# A Greasy Stripe Between Charges: Designing a Binder for a Tetratricopeptide Repeat Protein

The most distinctive residue of this site is a leucine. It sits on a helical surface crowded with acids and arginines, and several side chains of the starting binder converge on it. The target is a tetratricopeptide repeat protein from Geodermatophilaceae, and the binder is a 75-residue minibinder made of three helices.

Target sequence: MRTQLDMDIVGRLGLEARTPEQQRRAAEQLVAWAAERHPADAVEVTPAALLAEAGEILELLGDHAAASKVYRQAVTAEGTLEPDVRSSLHRTLVSVGELPAARLLAEDVRRSAPEDIGTYAIIGETYEKAGDLREAHRWMNLGLQRFGGPTTDHDSERRALDLILLAIVRRRIRRALGLSPDAIDRLADRTVRSRRRTAAER

Starting binder: MTLAELKAEIEERLKQGPPDAEQVFRFARQAKRVYEREYRKAKSEEAKREARELYLAILELLRSAYAETLEESDE

Predicted structure:
């Protein structure tokens, strides 16, 4: 029976793993922790969350097969994740050239109407990097359609970050497609210029 | 981990290059979680204000780092 976990313990494990060998051991530890739940684990330390952290480490190591296996376990494991772990699985499928499977997964994700902006941005960015600019653009527009309206979210600064990130990804995609800038594109362009001027003046 | 420690670790990561969207969203979620914990545990209004200021600084750091990925701004 393992000791109870919180996100500080989980976070420290990943941050202290500096060499590839330490990183692989950290991923293995996270998988082992996910297999043996402790009743006193912090509420956010779920099997899905631990498996997703392990998958990320394995991706950084370039072991896409191992990462895919761990993300598949995370998809069916207990716990809710933001971003949706299916966006991570989608990325690994695209990375190994399993494009038909990646497209089927992305369609399932779209139908489930994920509750977070990040899932849309990540899937769209994955398609962008793979050269599928039409899918990338469609995913950005889906995210804006879902989340671009009025909100009762009390963390307005966090929501502003999420939306501007979506607009920036979308702007990159639209430039690559040769589309004329729209109002959302102009907002993204202004944000980039404003940030650079502020940094330069410091 | 504190917000100050998290901010320093994000800064160190950003020295390695610009983040992708997943990294930004994961850092932002981590920052919000740490902020809410520190806010709940804070014993004074000044400590709560300081926690919020650090949280907002982290969000600005992430926004600025990601904004640099807009390649066509070099044209």
């Amino acid at each position: 029976m393992r000791t109870q976990l919180d996100m500080d313990i989980v976070g420290r494990l990943g941050l202290e793993a500096r060499t590839p060998e330490q990183q692989r051991r950290a991923a293995e530890q996270l998988v082992a922790w996910a297999a043996e739940r402790h009743p006193a684990d912090a509420v956010e330390v779920t099997p899905a969350a631990l498996l997703a952290e392990a998958g990320e480490i394995l991706e950084l190591l370039g072991d896409h097969a191992a990462a895919s296996k761990v993300y598949r376990q995370a998809v069916t494991a207990e716990g809710t994740l933001e971003p949706d772990v299916r966006s991570s699985l989608h990325r690994t499928l695209v990375s190994v050239g399993e494009l038909p499977a990646a497209r089927l997964l992305a369609e399932d994700v779209r139908r489930s109407a994920p509750e977070d902006i990040g899932t849309y941005a990540i899937i769209g960015e994955t398609y962008e990097k793979a050269g599928d600019l039409r899918e990338a653009h469609r995913w950005m527009n889906l995210g804006l359609q879902r989340f671009g309206g009025p909100t009762t979210d009390h963390d307005s600064e966090r929501r502003a970050l999420d939306l501007i990130l979506l607009a920036i990804v979308r702007r990159r995609i639209r430039r690559a497609l040769g589309l004329s800038p729209d109002a959302i594109d102009r907002l993204a362009d202004r944000t980039v210029r404003s940030r650079r001027r502020t940094a330069a003046e410091r | 981990m504190t917000l100050a420690e998290l901010k320093a670790e994000i800064e160190e990561r950003l020295k390695q290059g610009p983040p992708d969207a997943e990294q930004v969203f994961r850092f932002a979620r981590q920052a919000k979680r740490v902020y809410e914990r520190e806010y709940r545990k804070a014993k004074s209004e000044e400590a709560k204000r300081e926690a919020r200021e650090l949280y907002l600084a982290i969000l600005e750091l992430l926004r600025s780092a990601y904004a640099e990925t807009l390649e066509e701004s070099d044209e």

That leucine is the target's L165. In the starting model, the binder's V24 and F25 (helix 2) and Y66 (helix 3) all rest against it. Around this greasy patch, the target offers acids (E56, E125, D155, E157) to the binder's basic residues, and a cluster of arginines (R171, R172, R175) near the end of binder helix 3.

Everything here, from the structures to the verdicts on binding, comes out of a structure prediction model; nothing was measured at the bench. Each variant is compared with the parent sequence, meaning the best design up to that point.

## E22D, F25H, L56A and R63Q

This variant makes four substitutions, E22D and F25H in helix 2 and L56A and R63Q in helix 3, and its predicted affinity flag reads flat. The parent sequence stays as it was. D22 keeps the salt bridge E22 made with the target's R91 but loses the hydrogen bond to S88. H25 gives up F25's contact with I117 and A121 and gains a hydrogen bond to D162. A56 all but loses E157, while Q63 still covers L161 and I164 and adds a hydrogen bond to R195. The new polar contacts may offset the lost greasy ones, though the set can't show which substitution does what.

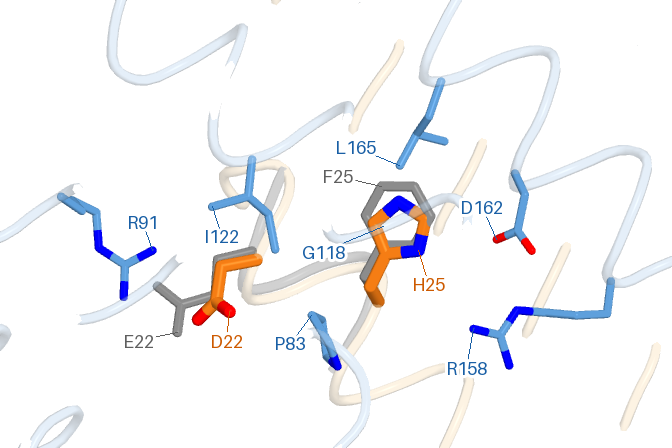
Close-up of F25H and E22D near the target's G118, D162, L165 and R91, with the old side chains in gray, the new ones in orange and the target's residues in blue. Each close-up shows one of several predicted models, with close polar atoms joined by dashes; some don't hold up in repeat predictions, and the text doesn't count them.

## V24T and A67Y

With V24T in helix 2 and A67Y in helix 3, there is reason to expect much weaker binding to the target. The parent sequence is kept. In the parent, V24 lies against the target's L165, and the small A67 sits just within reach of I168 and V192. The model can't place this variant with confidence, so its new contacts can't be read. A plausible reading is that a polar threonine suits L165 poorly and that tyrosine is too bulky for alanine's place, but the two changes are not separated.

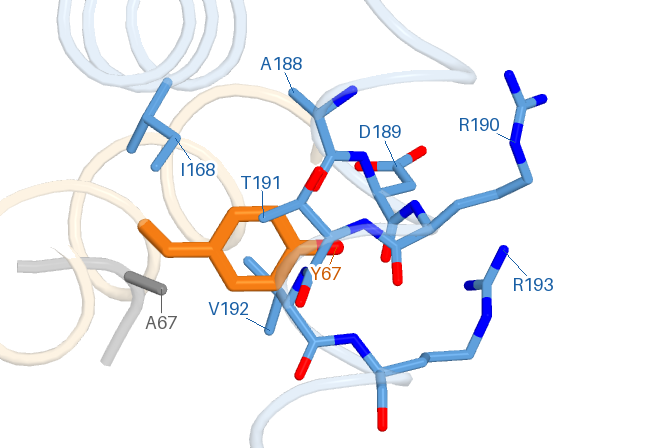
Close-up of A67Y, laid onto the earlier design's pose, near the target's I168, A188 and V192.

## K48R

With K48R, a single substitution in helix 3, the modelled complex stays as intact as before, and the parent sequence doesn't change. Neither K48 nor R48 has a steady partner on the target, and both carry a positive charge, so a flat result is unsurprising. Elsewhere, the binder's R26 loses a hydrogen bond to the target's S88 and R33 loses its contact with E44, with no predicted penalty.

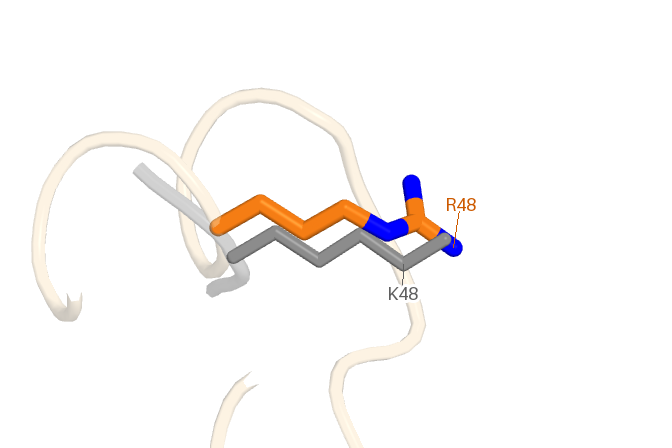
Close-up of K48R, where no target residue is close enough to be drawn.

## Y66F

Computationally, the binder carrying Y66F, a lone substitution in helix 3, binds more favorably than the parent sequence, and F66 is carried forward. Y66 lies across the target's L165, I168 and V169 while hydrogen bonding to E125 and R172. F66 keeps the greasy contacts and loses the hydrogen bonds. The likely lesson is that burying tyrosine's hydroxyl costs more here than its hydrogen bonds return. Because this substitution stands alone, the predicted gain belongs to it.

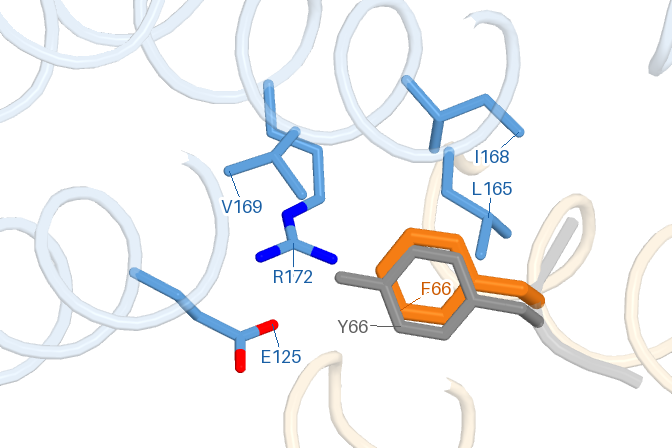
Close-up of Y66F against the target's L165, I168 and V169, with E125 and R172 nearby.

## A21I, R33V, L59Q and S73W

Bottom line on A21I and R33V in helix 2 with L59Q and S73W in helix 3: poorer predicted binding, and the parent sequence stands. I21 keeps the backbone hydrogen bond to the target's E125 and spreads over A121, L165 and V169. V33 loses M7 but still touches E44. Q59 loses everything L59 held: E157, R158 and L161. W73 swaps a hydrogen bond to R175 for contact with R171 and D189. The polar glutamine in a greasy spot is a reasonable suspect, but the set doesn't isolate it.

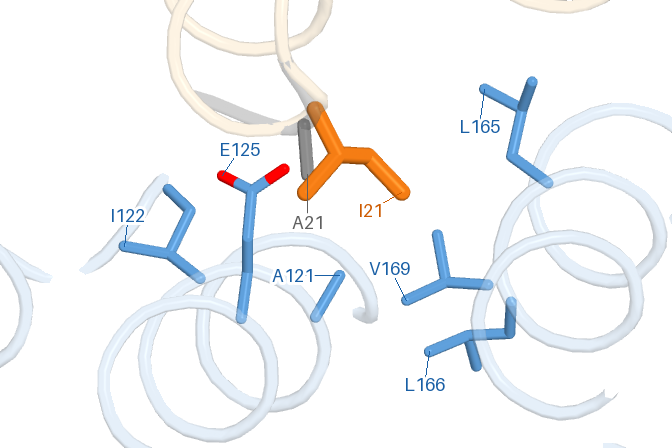
Close-up of A21I near the target's A121, E125, L165 and V169.

## R52F and F66Y

Carrying R52F and F66Y, both in helix 3, the complex with the target is predicted to be less stable than the parent's, so neither change is kept. R52 forms a salt bridge with the target's E157; F52 only rests against that acid. Y66 recovers the hydrogen bonds to E125 and R172 and still covers L165, I168 and V169. A lost charge pair and a reburied hydroxyl would each fit the decline, and their shares can't be told apart.

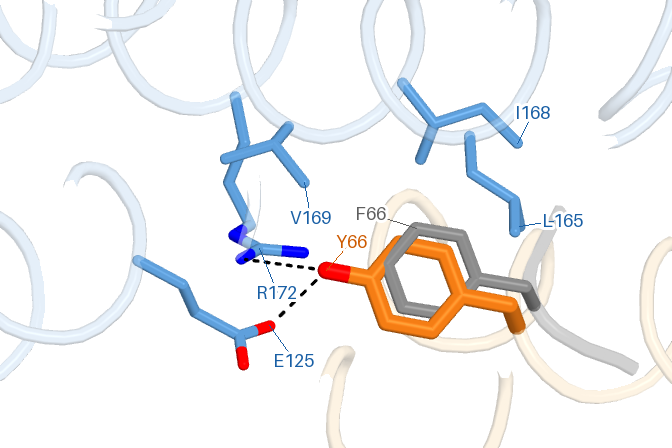
Close-up of F66Y with the target's E125, L165, I168, V169 and R172.

## F25W, R29Y, R33W and R52Y

This variant puts F25W, R29Y and R33W into helix 2 and R52Y into helix 3, and its predicted affinity flag points steeply down. The parent sequence remains. W25 holds most of F25's greasy surroundings and adds a hydrogen bond to the target's D162. Y29 loses a salt bridge with E53 and a hydrogen bond to the backbone of E82. W33 lets go of M7, and Y52 offers E157 a hydrogen bond in place of a salt bridge. The variant trades three arginines for neutral rings beside an acidic surface, which probably hurts, though no single change can be blamed.

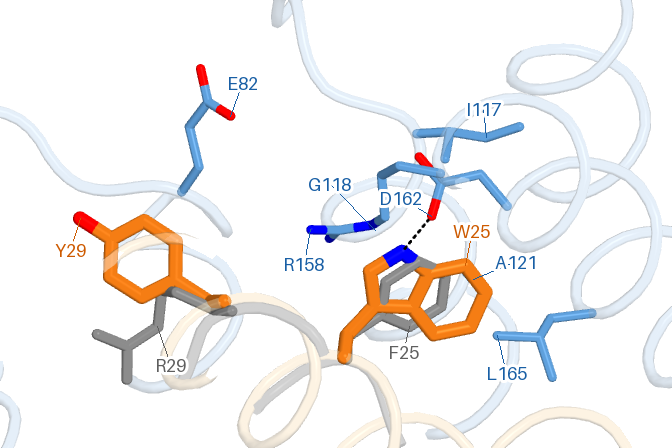
Close-up of F25W and R29Y near the target's E82, G118, A121, D162 and L165.

## Q30R

For Q30R, a single substitution in helix 2, there is reason to expect binding to the target that is neither stronger nor weaker. The parent sequence is unchanged. Neither Q30 nor R30 has a steady partner on the target, so the added charge apparently has little to act on. The only shift is elsewhere, where the backbone of the binder's M1 gains a hydrogen bond to D8.

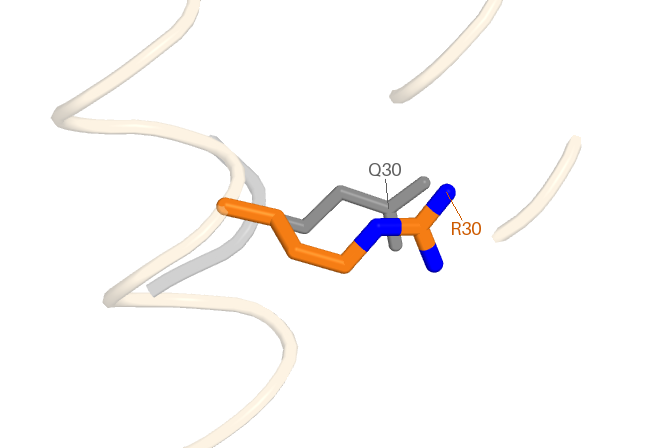
Close-up of Q30R, where no target residue is close enough to be drawn.

## R26K

With R26K alone, in helix 2, the complex is predicted to hold together just as before, and the parent sequence stays. R26 forms salt bridges with the target's E53 and E56; K26 keeps only the one to E56. At the far end of helix 3, the binder's D74 picks up a salt bridge with R175. Keeping a positive charge opposite E56 may be what matters most at this position.

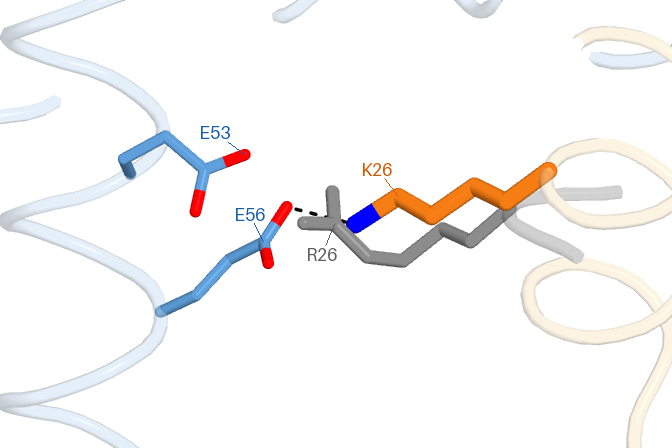
Close-up of R26K facing the target's E53 and E56.

## L59W

Computationally, the binder carrying L59W, a single helix 3 substitution, binds comparably to the parent sequence, which is retained. L59 touches the target's E157, R158 and L161. W59 keeps L161, leaves the other two, and reaches D162 and L165. Nearby, the binder's K32 loses its salt bridge with D155. One greasy side chain replaces another, which may be why the larger ring brings no predicted benefit or harm.

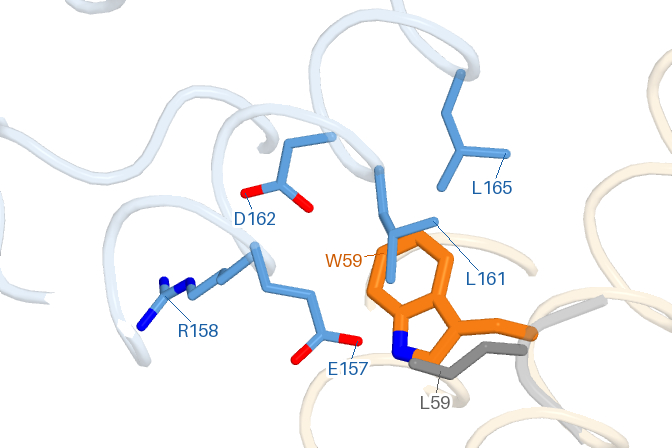
Close-up of L59W near the target's E157, R158, L161, D162 and L165.

## K32A and Y55K

Bottom line on K32A in helix 2 with Y55K in helix 3: much poorer predicted binding, and the parent sequence is kept. K32 pairs with the target's D155, and A32 is too short to do so. Y55 lies against D155 and hydrogen bonds to it, whereas K55 forms salt bridges with D155 and E157. L59W also costs K32 its salt bridge, without a predicted loss, so losing Y55's ring may matter more. The pair was not split, so that remains a guess.

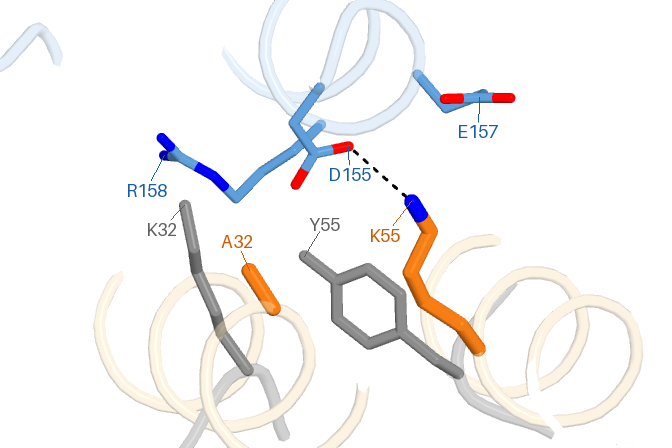
Close-up of Y55K and K32A around the target's D155, E157 and R158.

## E9Y and S64D

Carrying E9Y in helix 1 and S64D in helix 3, the complex with the target appears more stable than the parent's in the prediction, and both substitutions are carried forward. E9 has no steady partner, while Y9 settles against the target's L15. S64 hydrogen bonds to R195; D64 loses those bonds but stays in contact, now with a negative charge facing a positive one. An aromatic ring on a leucine and an acid by an arginine both make chemical sense, but the gain can't be divided between them.

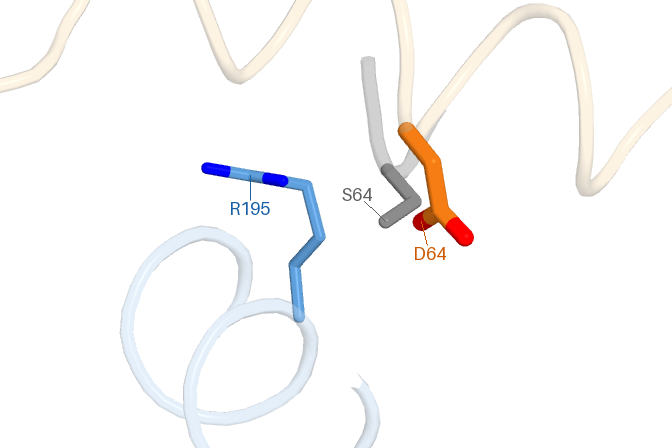
Close-up of S64D beside the target's R195.

## D20P, K32F, F66Y and E75V

This variant combines D20P in the loop before helix 2, K32F in helix 2, F66Y in helix 3 and E75V at the chain's end, and its predicted affinity flag drops sharply. The parent sequence holds. P20 merely nears the target's E125 and K129. F32 loses K32's salt bridge with D155 and ends up close to R158. Y66 again hydrogen bonds to E125 and R172, and residue 75 has no steady partner either way. A greasy ring where a lysine met an acid is one likely cost, and the returning hydroxyl is another.

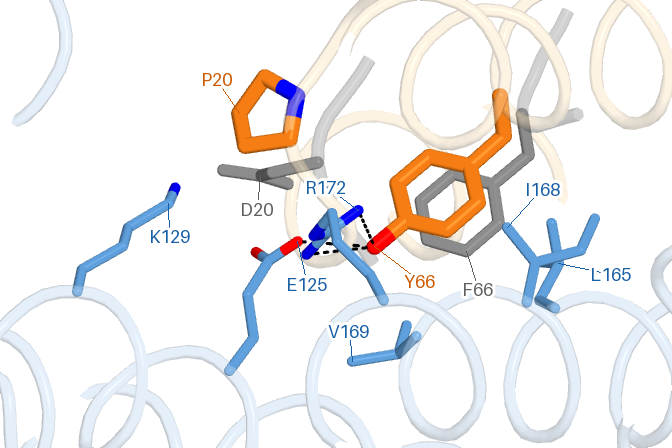
Close-up of F66Y and D20P with the target's E125, K129, L165, I168 and R172.

## Y55H, L59I, L70K and E71Q

With Y55H, L59I, L70K and E71Q, all in helix 3, there is reason to expect far weaker binding to the target, and the parent sequence stays in place. H55 loses D155 altogether, and I59 keeps only L161. L70 nestles among I168, A188, V192 and the arginines R171, R172 and R175; K70 merely nears R196. Q71 gives up a salt bridge with R195. Lysine's charge is a poor match for an arginine cluster, which probably contributes, but the other losses may too.

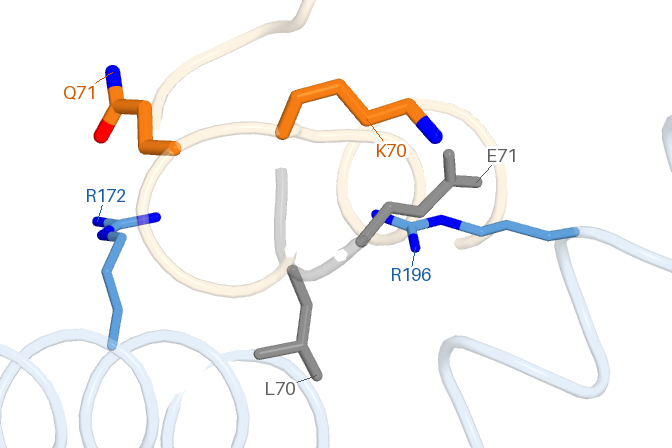
Close-up of L70K and E71Q near the target's R172 and R196, with the old binder laid onto the new pose.

## E22F, A28L, R29K and E72Q

With E22F, A28L and R29K in helix 2 and E72Q in helix 3, the complex is predicted to strengthen, and all four substitutions are carried forward. E22 has a salt bridge with the target's R91 but sits near E59, a like charge. F22 drops the salt bridge and lies against E56, L60 and R91. L28 adds L161 to A28's contact with R158. K29 barely reaches E82, and Q72 finds no steady partner. More greasy contact and one less clash of acids may explain the gain, which belongs to the set as a whole.

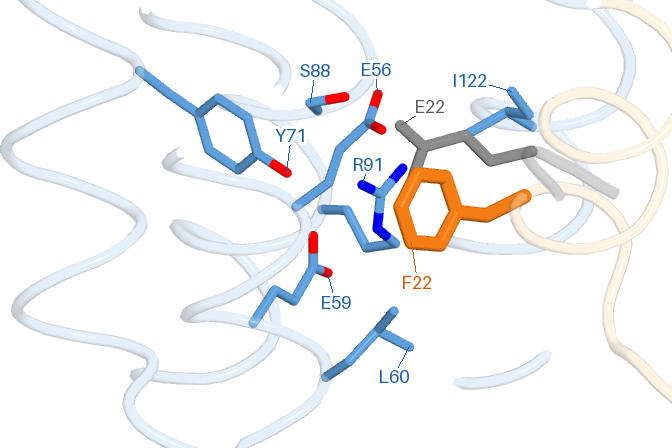
Close-up of E22F among the target's E56, E59, L60, S88 and R91.

## The design that results

The last parent sequence is the overall best, and it is predicted to bind far better than the starting design. It carries E9Y, E22F, A28L, R29K, S64D, Y66F and E72Q.

Final binder: MTLAELKAYIEERLKQGPPDAFQVFRFLKQAKRVYEREYRKAKSEEAKREARELYLAILELLRDAFAETLEQSDE

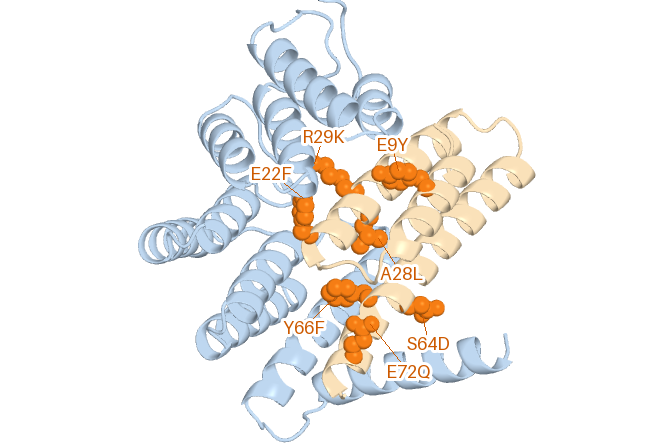
The whole final complex, with the target in pale blue, the binder in pale orange and the side chains that differ from the start as orange spheres.

## What this target wants from a binder

The predictions favor a greasy core on the target's L165, I168 and V169. Position 66 gives the clearest lesson: phenylalanine beats tyrosine when tested alone, and both variants that restore tyrosine, alongside other changes, fare worse. V24 and F25 support the same patch, though histidine at 25 is tolerated within one set. Position 59 accepts leucine or tryptophan; glutamine and isoleucine appear only in losing sets.

Around that core, charge should complement charge. Binder positions 26, 32 and 52 suit basic side chains facing the target's E56, D155 or D153, and E157. Near the target's arginines, acids at 64, 71 and 74 look sensible, while L70 fills the greasy space between them. Y55 appears worth keeping beside D155. Phenylalanine at 22, leucine at 28 and tyrosine at 9 arrive in winning sets, so their individual worth is unproven.

What to avoid, on this evidence, is a buried hydroxyl at 66, a lysine at 70, and neutral rings in place of the basic residues that face acids. Positions 30 and 48, which touch nothing, offer little to gain from the changes tried.